# Mutating a minibinder against shikimate kinase

The target is shikimate kinase from Bacteroidota.

Target sequence: MKIVLMGYMGSGKTAMGKYLNRMLGLKTIDLDKYIEHIEEMSVSEIFRRYGEGGFREMECFHLRQIMADEDNFVLSLGGGTPCFKGNMDFLKGKCTSVYLSASPLVLAERLACSSTKRPLLKGKTGDQLLEYVRQSLSQRERYYKMADFELSVETLSIDESGEALVRLIKENGIA

Starting binder sequence: MDERELEEFVRARAKASGFTGEEAEAILEVLKNEALREAFVDMLEDFKENGRENDPESQKLLDHLFEKLIKRAERKQ

Backbone model:
């Protein structure tokens, strides 16, 4: 079973991965953390050394390595991974992809309350954060909607969203 | 780019970057995986289409990826 989660920052991909690990025994892989571990440097340092394009090429290679070498996982993509050349086409027929969706308002609220520091959001609060999220999501969502399934997390808790995803997996005969 | 062209490119580029012949063959062994080969070839063609095949950032990335592919071959041993 290969489950791939995508969505904007604040959509709950990490928490969903933990839920699926508990309920289905799937190992959790975060693509960007996996890259940081293998490269022994942060995403910020990779951007500085090789550019954003270089980081996206690394995401492309490591996504393919994971799909070739691993099984029984839930993989969380970086927010920009689905938007990079051919990644969504590559995933087609090789996994079950799920877009965790929410409105820009809900995403901005979750990000404003998050203890996680994100460089792209530094200094943005209130309406500035909302407008940044709205604009950024509008550029990415068409790629996220290429996923096999969309699950709204707009009004659901993590547990409710996880239960909905497990039900979706069972109802579609995903093994 | 066909399989023969890829082999010629990898051997020539690895030699130019100071990698050994054994290291070049290790890279090619990893690239027998169709998905990894396709990603590598697509990257090279993107560099050519955008006139970036000789810029320093692209060259640094290529050398870095060669190092990672060699390490992958070593771990699969």
């Amino acid at each position: 079973m290969k489950i791939v989660l995508m969505g904007y920052m604040g959509s709950g991909k990490t928490a969903m991965g933990k839920y699926l690990n508990r309920m289905l025994g799937l190992k959790t892989i975060d693509l960007d953390k996996y890259i940081e571990h293998i490269e022994e440097m942060s995403v910020s340092e990779i951007f500085r050394r090789y550019g954003e394009g270089g980081f996206r090429e690394m995401e492309c290679f490591h996504l393919r390595q994971i799909m070739a070498d691993e099984d029984n996982f839930v993989l969380s993509l970086g927010g920009g991974t689905p938007c990079f050349k051919g990644n969504m086409d590559f995933l087609k027929g090789k996994c079950t992809s799920v877009y965790l969706s929410a409105s820009p308002l809900v995403l901005a609220e979750r990000l404003a309350c998050s203890s996680t520091k994100r460089p792209l959001l530094k200094g943005k609060t209130g309406d500035q954060l909302l407008e940044y999220v709205r604009q950024s999501l509008s550029q990415r969502e068409r790629y996220y909607k290429m996923a096999d399934f969309e699950l709204s997390v707009e009004t659901l808790s993590i547990d409710e969203s996880g239960e909905a995803l497990v039900r979706l997996i069972k109802e579609n005969g995903i093994a | 780019m066909d399989e023969r062209e890829l082999e010629e490119f990898v051997r020539a580029r690895a030699k130019a970057s100071g990698f050994t012949g054994e290291e070049a063959e290790a890279i090619l062994e990893v690239l027998k995986n169709e998905a990894l080969r396709e990603a590598f070839v697509d990257m090279l063609e993107d560099f050519k289409e955008n006139g970036r095949e000789n810029d320093p950032e692209s060259q640094k990335l290529l050398d870095h990826l060669f190092e990672k592919l060699i390490k992958r071959a070593e771990r699969k041993q």

All structures and outcomes here are computed predictions, and none has been checked by experiment.

## Trial 1: L36Y+L61V

Problem: For predicted binding, is L36Y+L61V an upgrade or a downgrade?

Solution: A downgrade, so the starting design stays. Binder Leu36 originally rests against target Arg64 and Gln65, and binder Leu61 against target Glu57 and Met58. The variant cannot be placed reliably, and neither mutation can be blamed alone.

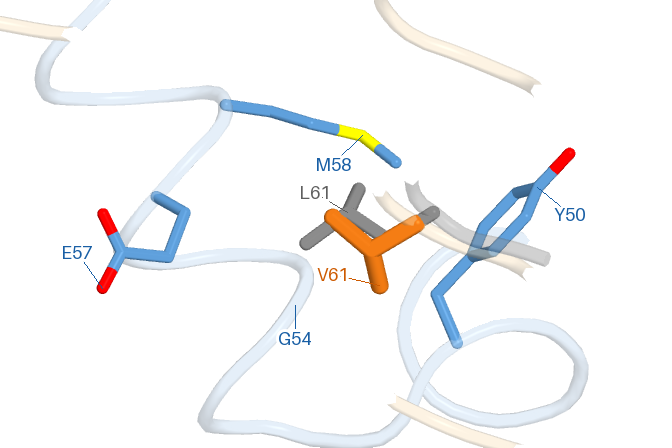
L61V near target Tyr50, Gly54, Glu57 and Met58, with the old side chain gray, the new one orange and target residues blue. Dashes in these pictures mark polar contacts in a single prediction; the text counts only contacts that most of the models share.

## Trial 2: H64N

Problem: What verdict would you give H64N for predicted binding?

Solution: Favourable; it rises sharply, and H64N is carried forward. Binder His64 hydrogen-bonds to target Glu39 and Tyr50 and lies against both, plus Met58. Asparagine keeps the Glu39 bond and still touches Tyr50, which binder Leu61 now reaches too. A compact polar side chain may fit here more comfortably than a ring.

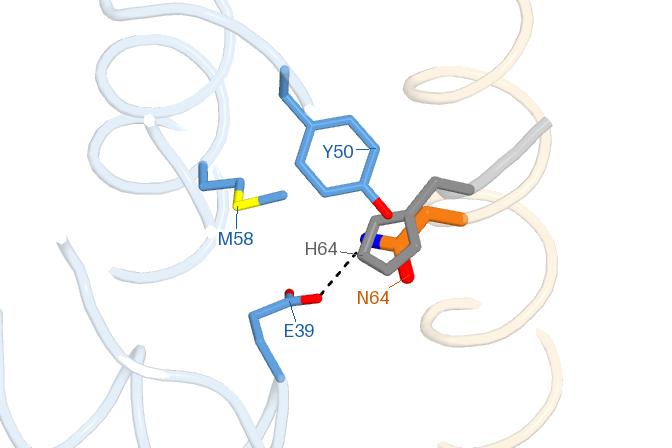
H64N beside target Glu39, Tyr50 and Met58.

## Trial 3: N64Y

Problem: Does N64Y leave the predicted affinity intact?

Solution: No, it drops, and binder Asn64 stays. Tyrosine retains the hydrogen bond to target Glu39, adds one to His62 and touches Met58, but binder Leu61 loses target Tyr50 and other nearby contacts disappear. The ring may cost its neighbours more than it contributes.

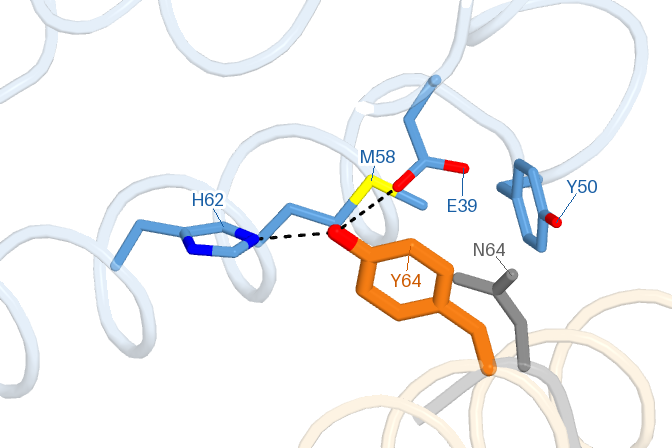
N64Y among target Glu39, Tyr50, Met58 and His62.

## Trial 4: E57F

Problem: Classify predicted binding with E57F as increased, decreased or unchanged.

Solution: Decreased, so E57F is dropped. Binder Glu57 touches target Tyr50 and hydrogen-bonds to the Gly51 backbone. Phenylalanine loses that bond and lies against target Arg49 and Tyr50, where its ring may be too bulky to sit well.

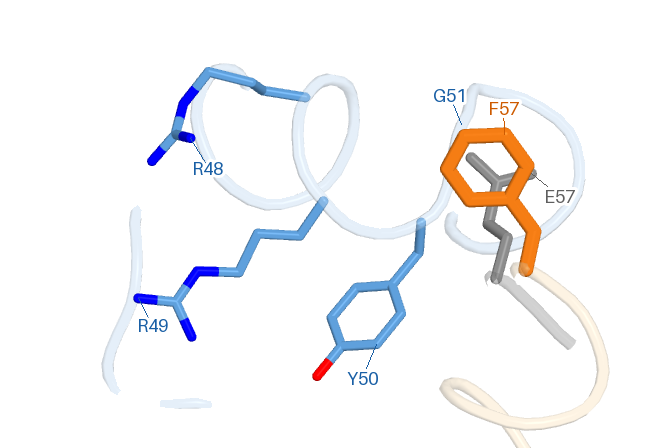
E57F near target Arg48, Arg49, Tyr50 and Gly51.

## Trial 5: K68L

Problem: True or false: with K68L, the binder is predicted to bind less well than the best design so far.

Solution: True, far less well, so binder Lys68 stays. Lysine lies along target Ile38 and forms a salt bridge with Glu39. Leucine touches target Ile38 and Gln65 but cannot pair with an acid, and the binder shifts. The positive charge probably helps position this helix.

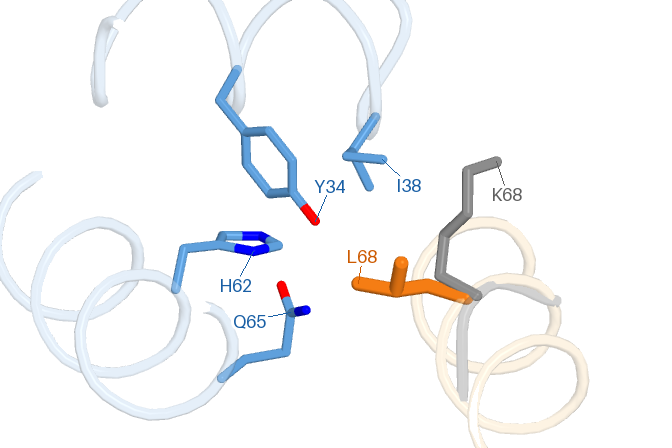
K68L near target Ile38 and Gln65, with the old binder laid onto the new pose.

## Trial 6: M43L

Problem: Is M43L expected to let the binder engage the target more strongly?

Solution: No, much less strongly, and it is discarded. Binder Met43 rests against target Glu57, whereas the variant has no dependable docking arrangement. Both side chains are hydrophobic, so the slender, flexible shape of methionine may be what matters.

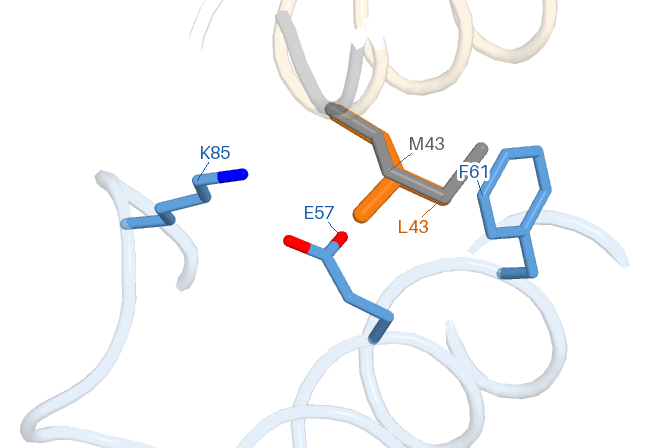
M43L near target Glu57, Phe61 and Lys85, with the variant laid onto the earlier pose.

## Trial 7: K76Q

Problem: For predicted binding, is K76Q an upgrade or a downgrade?

Solution: Neither; it is a sideways move and is not kept. Binder Lys76 forms a salt bridge with target Asp69, while glutamine makes no lasting contact. That bridge appears to contribute little.

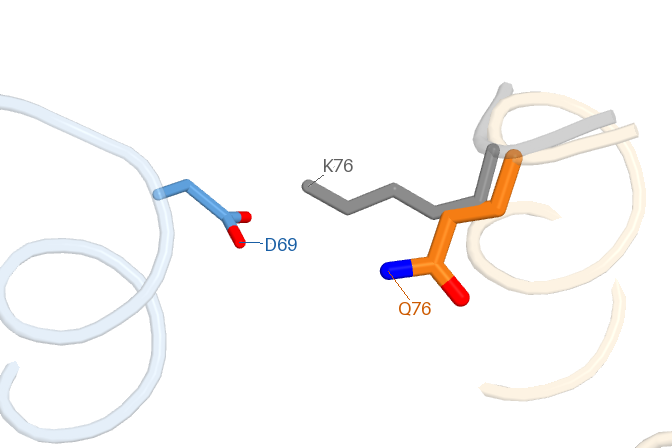
K76Q beside target Asp69.

## Trial 8: N33G+L36M

Problem: What verdict would you give N33G+L36M for modelled binding?

Solution: Unfavourable; it falls steeply, and both mutations are dropped. Binder Asn33, in a loop, only grazes target Ala68, and glycine holds no contact. At binder position 36, methionine trades target Arg64 and Gln65 for Phe61. Lost packing or a looser loop could be responsible.

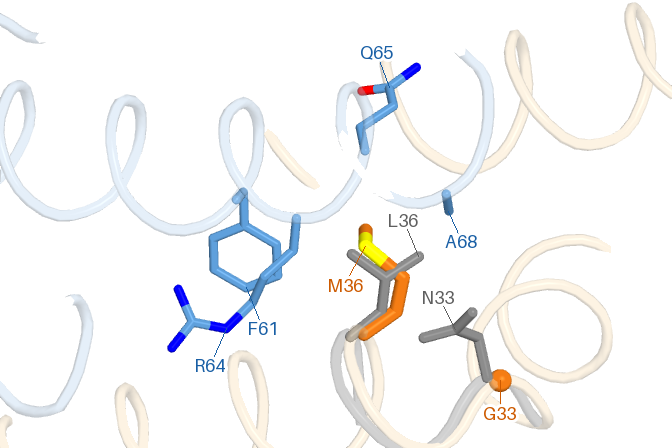
N33G+L36M near target Phe61, Arg64, Gln65 and Ala68.

## Trial 9: D46F

Problem: Does D46F leave the computed affinity intact?

Solution: Yes, it is about the same, and binder Asp46 stays. Aspartate touches target Lys85 but sits near the like charge of target Glu57. Phenylalanine instead covers target Gly53, Gly54 and Glu57. The binder shifts, losing contacts with target Tyr50 and bringing its own Asp42 near target Glu57 and Lys85, so gains and losses may cancel.

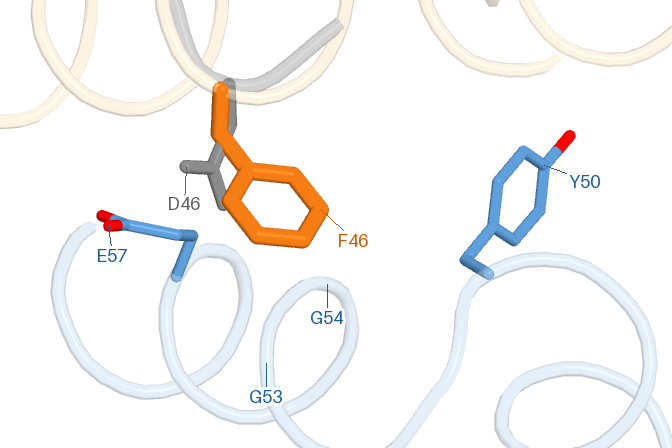
D46F near target Gly53, Gly54 and Glu57, with the old binder laid onto the new pose.

## Trial 10: F40V

Problem: Classify predicted binding with F40V as increased, decreased or unchanged.

Solution: Greatly decreased, so binder Phe40 stays. Its ring meets target Phe61, and with valine no trustworthy pose emerges. Valine is probably too short to replace this aromatic contact, and it is also less suited to a helix.

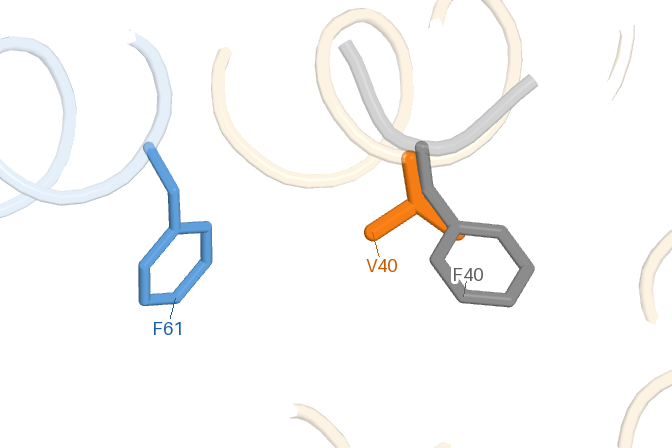
F40V beside target Phe61.

## Trial 11: E57V

Problem: True or false: with E57V, predicted binding falls below that of the best design so far.

Solution: False; it improves, and E57V joins H64N. Binder Val57 still touches target Tyr50 but gives up the hydrogen bond to Gly51. Phenylalanine also loses that bond yet fares worse, suggesting that a small nonpolar side chain suits this spot.

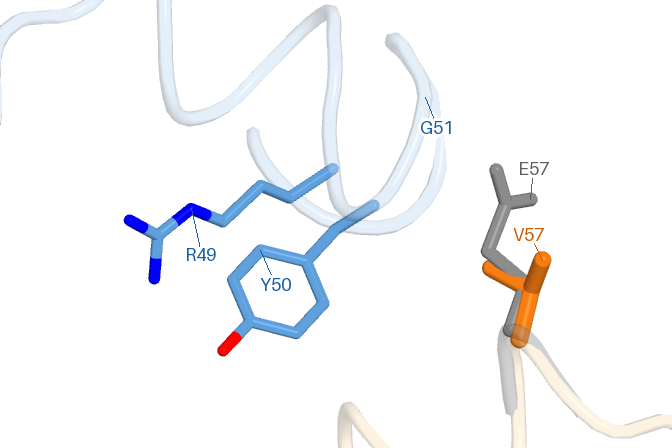
E57V near target Arg49, Tyr50 and Gly51.

## Trial 12: A39V+L61E

Problem: Is A39V+L61E predicted to let the binder engage the target more strongly?

Solution: No, far less strongly, and neither mutation is kept. Binder Ala39 touches target Phe61, while binder Leu61 nestles among target Tyr50, Gly54, Glu57 and Met58. The variant's placement is uncertain. Valine may crowd the target's Phe61, glutamate may repel its Glu57, or both.

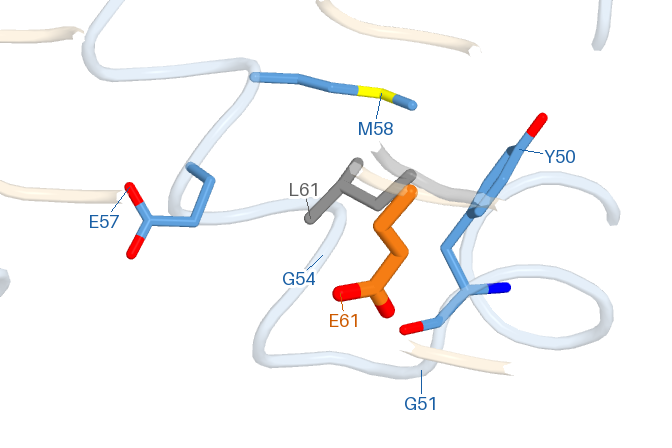
L61E near target Tyr50, Glu57 and Met58, with the variant laid onto the earlier pose.

## Trial 13: L61F

Problem: For modelled binding, is L61F an upgrade or a downgrade?

Solution: Neither, so binder Leu61 stays. Like leucine, phenylalanine touches target Tyr50, Gly54, Glu57 and Met58. Binder Met43 gains target Phe61, while binder Asn64 loses target Tyr50 and binder Lys68 loses its bridge to target Glu39. The site seems to tolerate a larger hydrophobic group without rewarding it.

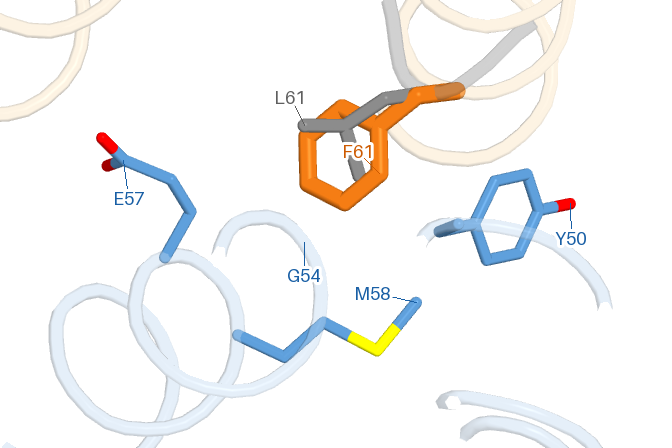
L61F among target Tyr50, Gly54, Glu57 and Met58.

## Trial 14: L36V+K76A

Problem: What verdict would you give L36V+K76A for predicted binding?

Solution: Unfavourable; it drops sharply, and the pair is discarded. Binder Val36 touches target Phe61 instead of Arg64 and Gln65, and the salt bridges from binder positions 68 and 76 disappear. Since K76Q changes little, L36V is the likelier cause, though it is not tested alone.

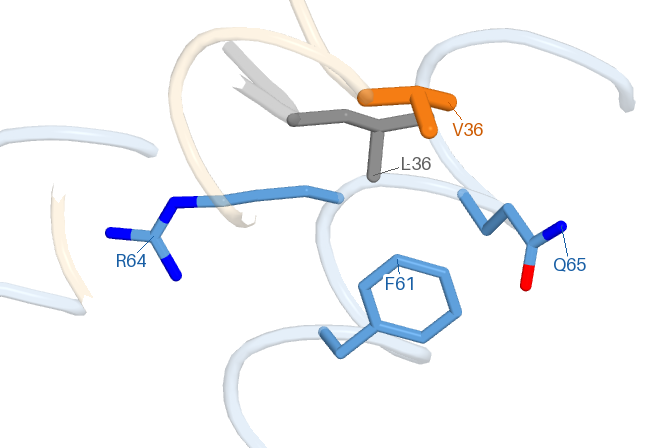
L36V near target Phe61, Arg64 and Gln65.

## Trial 15: S58T+R72Q

Problem: Does S58T+R72Q leave the predicted affinity where it is?

Solution: No, it increases greatly, and both mutations are carried forward. Binder Ser58 has no stable target contact, whereas threonine hydrogen-bonds to target Tyr50, including through the backbone. Binder Arg72 touches target Gln65 and forms a salt bridge with Asp69; glutamine hydrogen-bonds to the former and rests against the latter.

The binder also shifts, so that its Leu36 reaches target Phe61 and its Ala39 reaches target Cys60, while its Val57 leaves target Tyr50. The new hydrogen bonds may favour this seating, but neither mutation earns the credit alone.

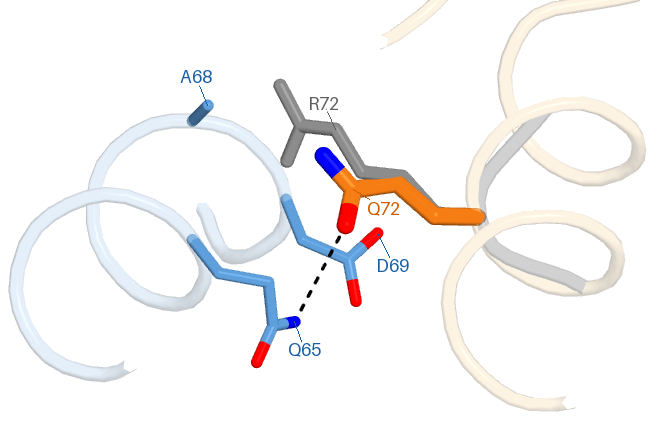
R72Q near target Gln65, Ala68 and Asp69, with the old binder laid onto the new pose.

## Trial 16: L36F

Problem: Classify computed binding with L36F as increased, decreased or unchanged.

Solution: Greatly decreased, so binder Leu36 stays. Leucine fits among target Phe61, Arg64 and Gln65, whereas phenylalanine meets Gln65 and Ala68. Binder Ala35 also loses target Arg64, suggesting that the ring is too large for leucine's niche.

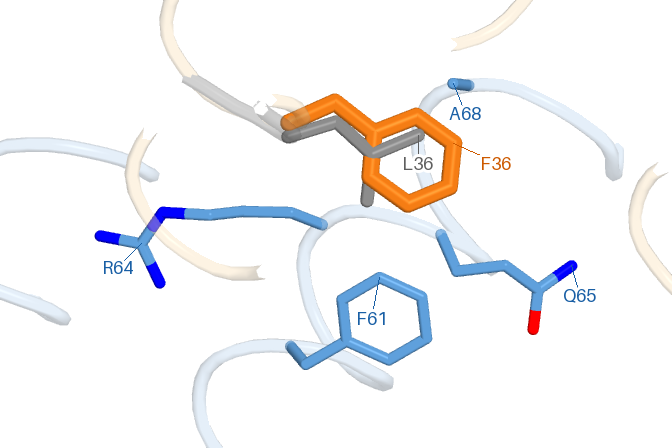
L36F near target Phe61, Arg64, Gln65 and Ala68.

## Trial 17: M43F+L69V

Problem: True or false: with M43F+L69V, the binder is expected to bind less well than the best design so far.

Solution: True, far less well, and both mutations are dropped. Binder Met43 spans target Glu57, Met58 and Phe61, of which phenylalanine retains only Glu57. Binder position 69 still touches target Phe61, but the pose changes and binder Ala39 and Phe40 lose that ring. Together with M43L, this points toward binder position 43, although L69V may contribute.

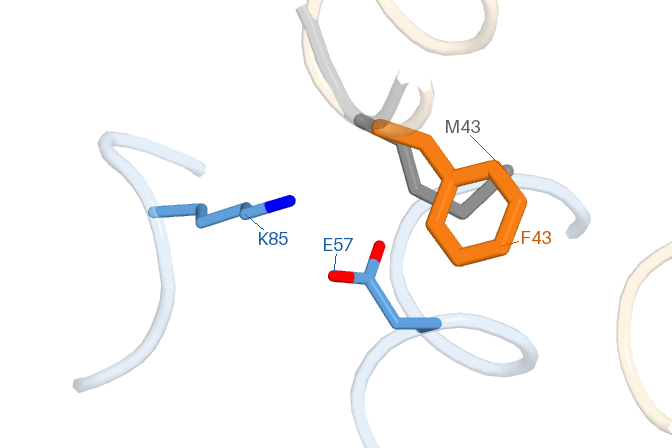
M43F near target Glu57 and Lys85, with the old binder laid onto the new pose.

## What the target wants from a binder

The best design overall carries E57V+S58T+H64N+R72Q and is predicted to bind far better than the start, with a confidently modelled interface.

Final sequence: MDERELEEFVRARAKASGFTGEEAEAILEVLKNEALREAFVDMLEDFKENGRENDPVTQKLLDNLFEKLIKQAERKQ

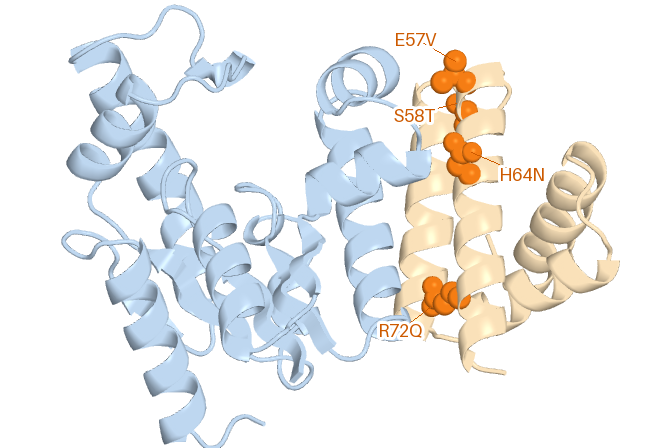
The final complex, with the target pale blue, the binder pale orange and the side chains that differ from the start as orange spheres.

The predictions favour two binder helices that surround target Phe61 with Leu36, Ala39, Phe40, Met43, Leu65 and Leu69. Shape appears to matter as much as hydrophobicity, with leucine preferred at binder position 36, an aromatic ring at 40 and flexible methionine at 43.

Around target Glu39, Arg49, Tyr50 and Met58, they favour a small nonpolar side chain at binder position 57, leucine or phenylalanine at 61, and a compact hydrogen-bonding group at 64. Binder Thr58 and Gln72, tested only together, supply hydrogen bonds to target Tyr50 and Gln65. Lysine is preferred at binder position 68, where it ends up paired with target Asp69, while the charge at binder position 76 seems dispensable.

The predictions argue against rings at binder positions 57 and 64, leucine at 43 or 68, valine at 40 and phenylalanine at 36. The other replacements tried at 36, valine at 39, phenylalanine at 43, and valine or glutamate at 61 also look risky, though that evidence comes only from paired mutations.